The binder covered a largely nonpolar surface, built from helices and loops and edged by charged residues, on the anti-sigma F factor antagonist from Bacilli.

Target sequence: MHFQLEMVTRETVVIRLFGELDHHAVEQIRAKISAAIFQGTVTTIIWNLEGLSFMDSSGVGLVLGRMRELEAVAGRTILLNPSPTMRKVFQFSGLGPWMMDATEEQAIDRVRGIVNG

Starting design, an 84-residue minibinder: SLDGRIIRFRGSIFVPKTVDIYSPEAKEEFKAFALDLLRDRLAIRGFSFTNATVTIDYDVGPSDFPDFLEIPFLVIVELLARPN

Predicted starting complex, target first:
Amino acid sequence: MHFQLEMVTRETVVIRLFGELDHHAVEQIRAKISAAIFQGTVTTIIWNLEGLSFMDSSGVGLVLGRMRELEAVAGRTILLNPSPTMRKVFQFSGLGPWMMDATEEQAIDRVRGIVNG
Amino acid sequence: SLDGRIIRFRGSIFVPKTVDIYSPEAKEEFKAFALDLLRDRLAIRGFSFTNATVTIDYDVGPSDFPDFLEIPFLVIVELLARPN
């Protein structure tokens, strides 16, 4: 299990997850994500889930916690390219509206309003 | 051979507070969901299972996410290797 974190603008971070995200990995990632987010006025998180095969309840909690924090500041969450398994998890949890099937570039453009603006 | 090994799979279901978790429909849906999660995870590793028992813990307390309920589950299965 590993992840990548990339600030694509001052306000937007892309978080790429790979493999299986379990309770132990969630704790490692939460610390790094929190530090990176609070360094620069982040209002949008794009979770790139293409490489993620499984996420347990603590992983869902990681996503929900960040989503709630962003909603408090009118921010955005994008759940990008979930696998069939992860799609089931998010649909059942009522997170269907936040899923997007697109390239990272397209998702970033959507956030900046280029495609919809 | 891993045939016959008993696996205990624990997790939680996150649902919006607006869902009636006590309806017969929801109870069946939660069991099916827990089994689907395990089935998909095991299939990646080349395993299937039989003799499944699903327990949903409906003694749901407050969660860290006020708009959601966190519902614990336990799935117990007998592992089958899928050497196909």

The surface included target F54, V60, L64, V89 and F92, with E20 in a flanking loop. All structures and binding outcomes described here were computed, not measured. Each mutant was made from the running best, initially the starting design, and every change was in the binder.

## Mutant 1

The changes were F to Y at strand position 14 and F to L at loop position 65. F14 had contacted target S57, V60, G61 and L64, with a backbone hydrogen bond to S93, while F65 lay against target G61, L64 and G65. The model rated the interface about the same, and neither change was kept. Y14 retained its predecessor's contacts, whereas L65 reached only target L64.

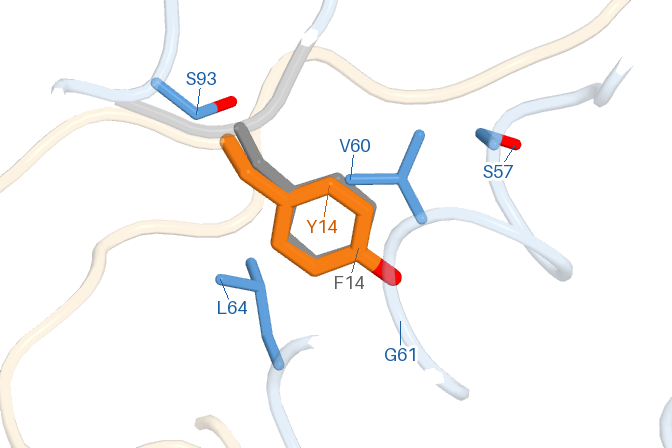
F to Y at position 14, with the old side chain gray, the new one orange, and target S57, V60, G61, L64 and S93 blue. In every panel, a dashed line is a polar contact in that particular model; a bond that most other predictions lack is treated as absent in the text.

## Mutant 2

I to Y at position 13 and V to A at position 15 replaced two strand residues touching target F92. The mutant was predicted to be a poorer binder than the running best. It could not be placed reliably; added bulk and a shortened side chain may have spoiled the fit around F92.

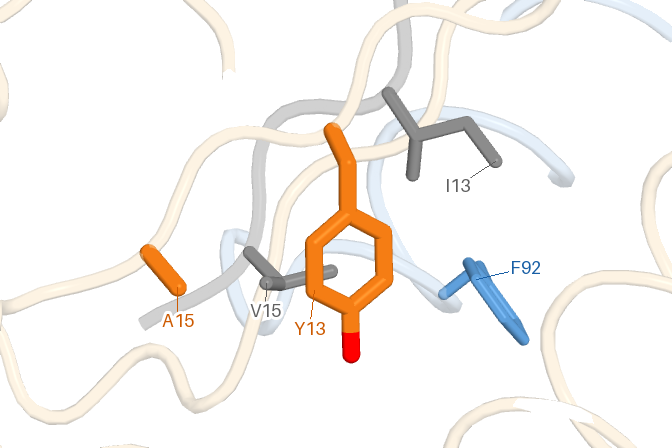
I to Y at position 13 and V to A at position 15, beside target F92.

## Mutant 3

F to N at position 33 and R to S at position 45 altered the binder's helix, where F33 met target V89 and F92, and R45 formed a salt bridge with target E20. Modelled binding was less tight. The pose was uncertain, and losing either nonpolar packing or charge pairing could have been responsible.

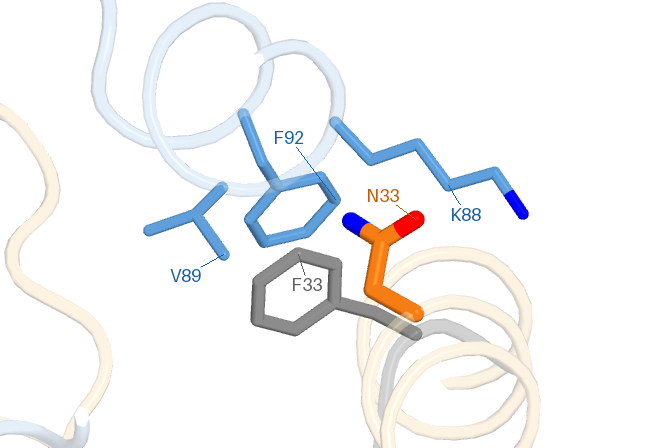
F to N at position 33, overlaid on the earlier pose, with target K88, V89 and F92.

## Mutant 4

F to W at position 14, beside target V60, accompanied R to L at helix position 41, which had paired with target E20 and rested on F54. Against the running best, predicted binding was weaker. No dependable pose emerged, perhaps because of crowding or the missing charge.

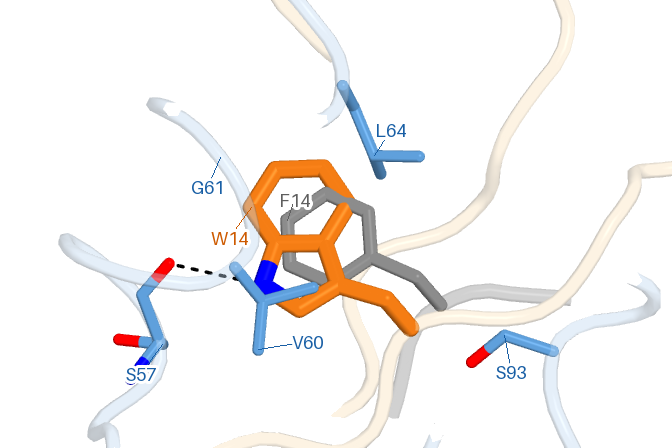
F to W at position 14, with target S57, V60, G61, L64 and S93.

## Mutant 5

S to N at position 12 and I to R at position 13 replaced strand residues that grazed target S57 and contacted F92, respectively. Of the two designs, the running best was the better predicted binder. The new contacts were unresolved, but arginine may have suited the target's aromatic ring poorly.

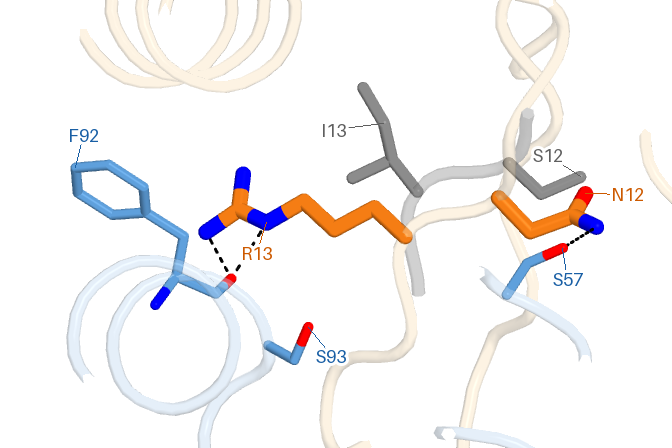
S to N at position 12 and I to R at position 13, with target S57, F92 and S93.

## Mutant 6

F to S at position 14, facing target V60 and L64, came with R to K at position 45, the partner of target E20. The model indicated a weakened interface, without a trustworthy pose. Lysine preserved the charge, making the small polar serine the likelier, though unproven, cause.

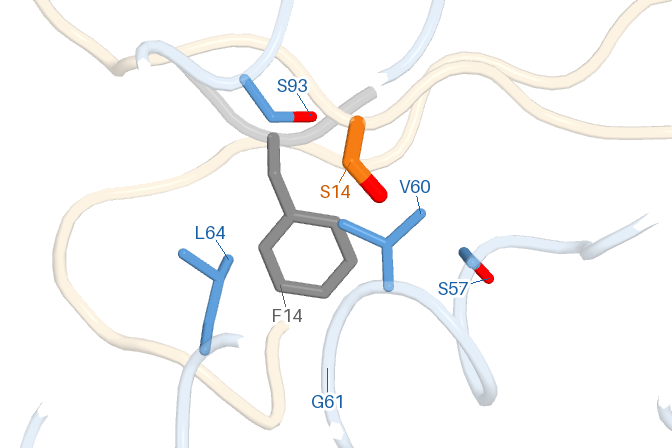
F to S at position 14, with target S57, V60, G61, L64 and S93.

## Mutant 7

I to W at position 13 and R to I at position 41 changed residues touching target F92 and target E20 and F54, respectively. The prediction was a poorer binder. Its placement was unclear, possibly reflecting tryptophan's bulk or isoleucine's inability to form a salt bridge.

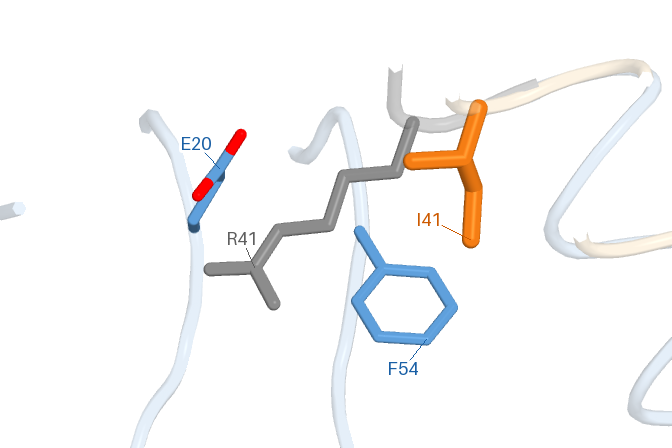
R to I at position 41, with target E20 and F54.

## Mutant 8

F to P at position 33, against target V89 and F92, was combined with L to K at position 37, which had brushed target F54 and V89. This binder was expected to engage less tightly. No reliable complex was obtained; proline may have distorted the helix, or lysine brought charge onto nonpolar surface.

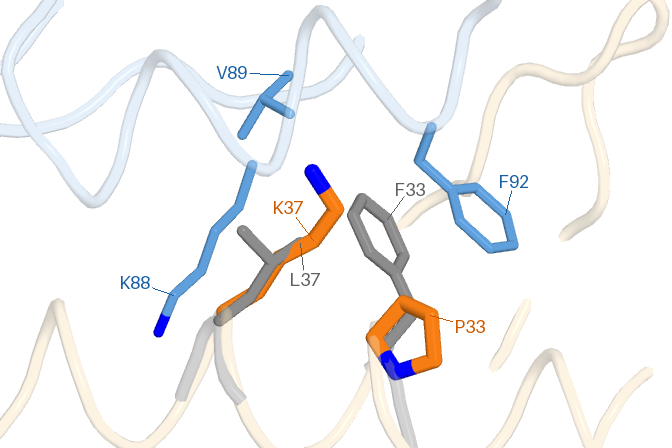
F to P at position 33 and L to K at position 37, overlaid on the earlier pose, with target K88, V89 and F92.

## Mutant 9

F to Y at position 14, beside target V60, recurred with E to L at helix position 29, which had touched target F92. Computed binding was weaker than the running best's, and the pose was uncertain. Tyrosine had appeared tolerated in mutant 1, pointing tentatively to position 29.

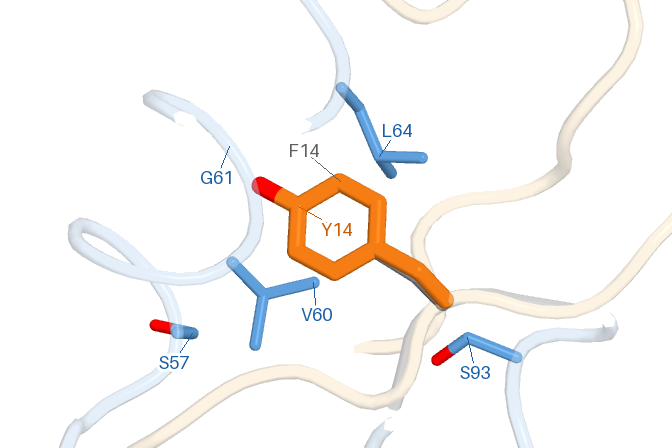
F to Y at position 14, with target S57, V60, G61, L64 and S93.

## Mutant 10

F to L at position 14 replaced the ring against target S57, V60, G61 and L64, and F to Y at position 33 the ring against target V89 and F92. The better predicted binder was by far the mutant, which became the running best. L14 kept target V60 and the backbone bond to S93, while Y33 added target K88. Binder L37 and F68 gained target F54 and S93, respectively. The interface may have settled into a closer fit, but neither change was tested alone.

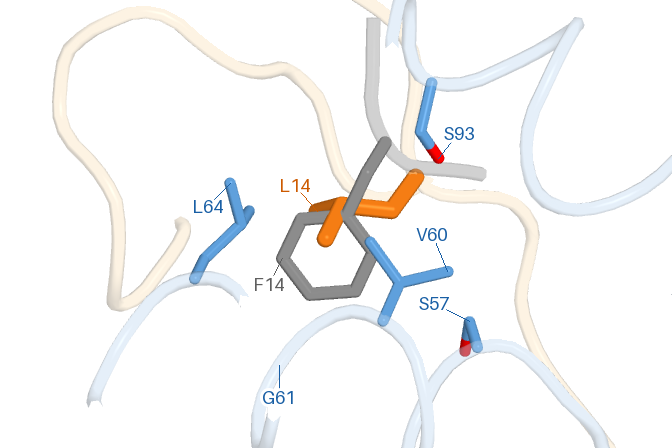
F to L at position 14, with target S57, V60, G61, L64 and S93.

## Mutant 11

E to D at position 29, against target F92, accompanied D to T at loop position 64, which had grazed target R68. The model indicated a greatly weakened interface. D29 still touched target F92, and T64 made no lasting contact. Binder S12 lost its hydrogen bonds to target S57 while binder L14 and E70 gained contact there, suggesting an unfavorable shift.

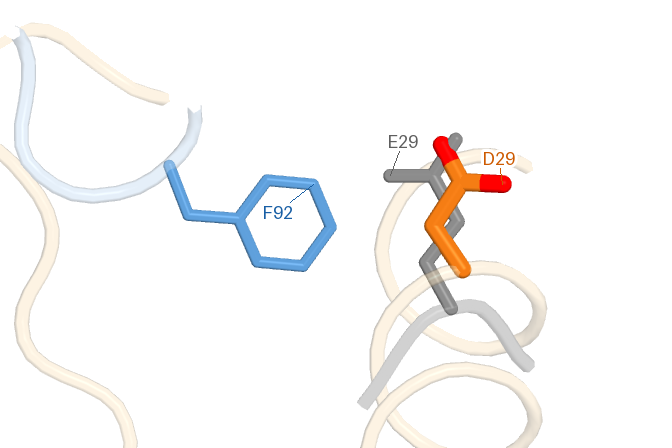
E to D at position 29, beside target F92.

## Mutant 12

P to S at strand position 16 and A to E at helix position 32 replaced residues that contacted target S93 and skimmed K88, respectively. Predicted to be a better binder, this mutant became the running best. S16 kept target S93 and added a backbone-to-backbone hydrogen bond with target F92, while E32 remained marginal. Serine has the backbone NH that proline lacks, a plausible but unisolated explanation.

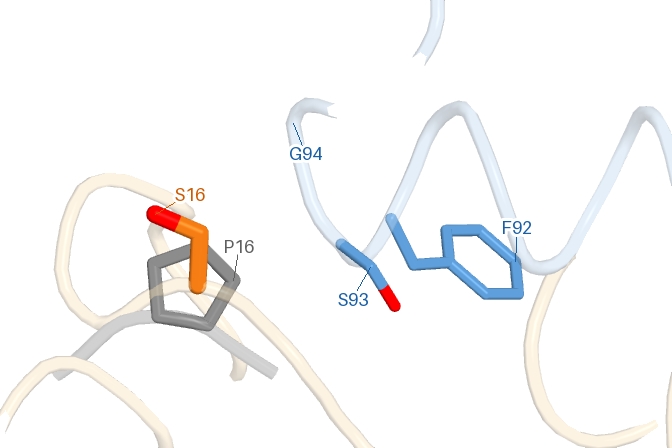
P to S at position 16, with target F92, S93 and G94.

## Mutant 13

L to Q at position 14 and V to T at position 15 altered residues lying on target V60 and F92, respectively. This binder was predicted to engage far less tightly. It had no well-defined pose, perhaps because polar groups were costly to bury against nonpolar partners.

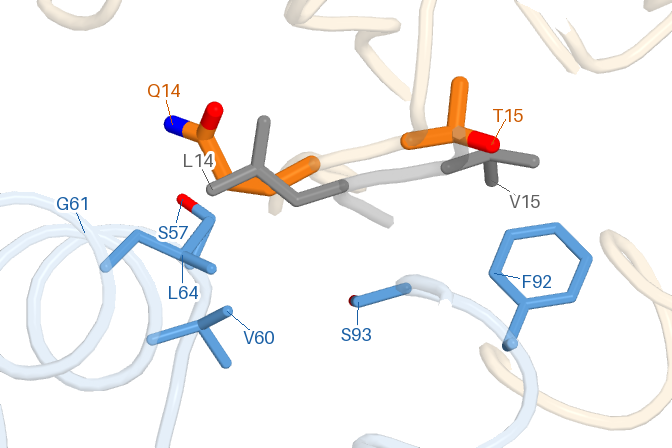
L to Q at position 14 and V to T at position 15, with target S57, V60, G61, L64, F92 and S93.

## Mutant 14

F to H at position 68 and L to V at position 80 changed another strand, where F68 touched target L64 and S93 and L80 had no consistent target contact. Predicted binding was tighter, making this the running best. H68 kept both contacts and hydrogen-bonded to the backbone of target S93, which probably helped. V80 still lacked steady contact, though an indirect effect remained possible.

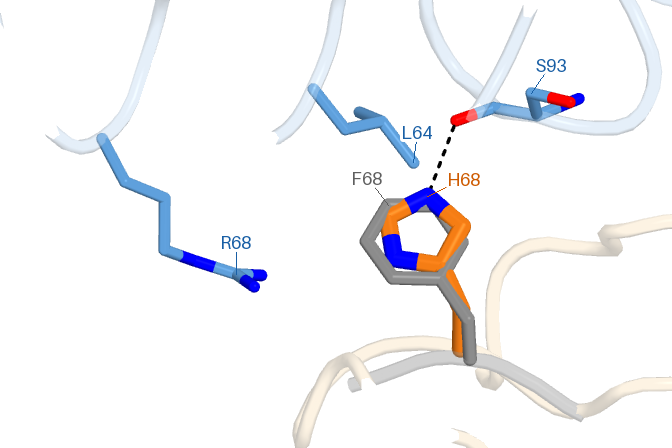
F to H at position 68, with target L64, R68 and S93.

## Mutant 15

V to Y at position 15, against target F92, came with Y to V at position 33, by then against target T85, V89 and F92. Of the two designs, the prediction favored the running best. Both new residues touched target F92, but V33 exchanged target T85 and V89 for K88, and binder F30 lost target F92. Valine was possibly too short to replace the ring.

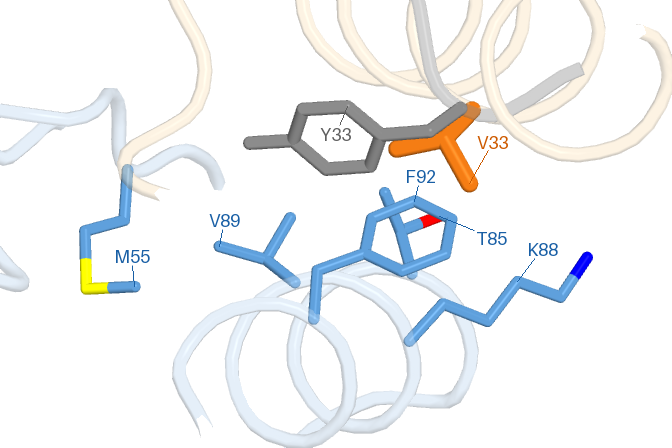
Y to V at position 33, with target M55, T85, K88, V89 and F92.

## Mutant 16

Y to I at position 33, against target T85, V89 and F92, accompanied D to L at helix position 40, which had hydrogen-bonded to target T85. The model indicated a weakened interface. I33 touched only target K88 and F92, and L40 met target T85 without the hydrogen bond. Either loss could have contributed.

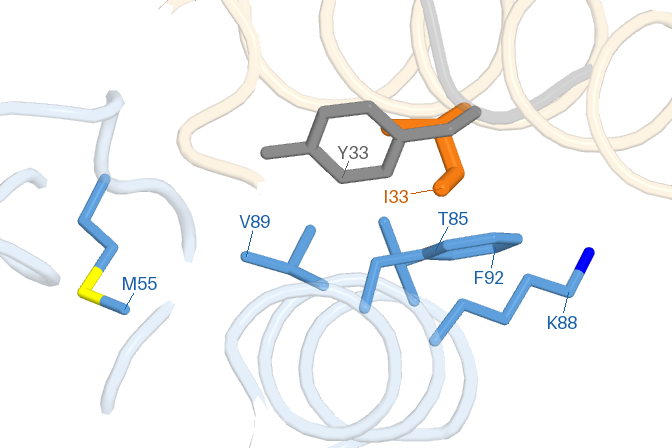
Y to I at position 33, with target M55, T85, K88, V89 and F92.

## Final design and target preferences

Mutant 14 was the overall best, predicted to bind far better than the starting design. It carried L14, S16, E32, Y33, H68 and V80.

Final sequence: SLDGRIIRFRGSILVSKTVDIYSPEAKEEFKEYALDLLRDRLAIRGFSFTNATVTIDYDVGPSDFPDHLEIPFLVIVELVARPN

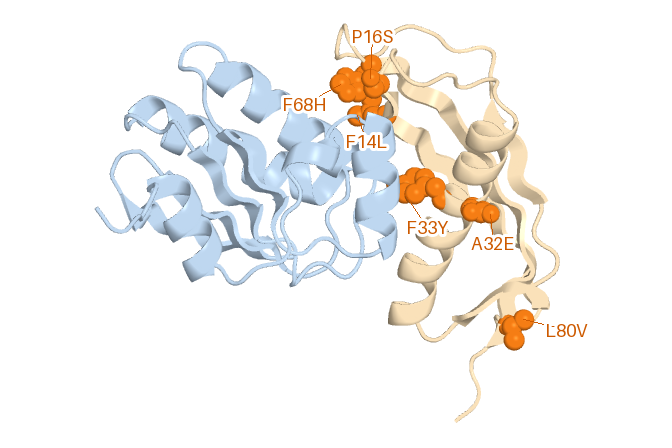
The final complex, with the target pale blue, the binder pale orange and side chains differing from the start as orange spheres.

The predictions favored surrounding target F92 with binder I13, V15, E29, F30 and an aromatic residue at position 33 that also reached target V89. They favored leucine at position 14 against target V60, and hydrogen bonds from binder S16 and H68 to the target backbone at F92 and S93. The best designs retained arginines at positions 41 and 45 opposite target E20, and aspartate at position 40 bonded to target T85.

Because changes came in pairs, the cautions are inferences. The predictions disfavored mutants with larger residues at position 13, serine, glutamine or tryptophan at 14, replacements for V15 or E29, nonaromatic residues at 33, or loss of either interface arginine.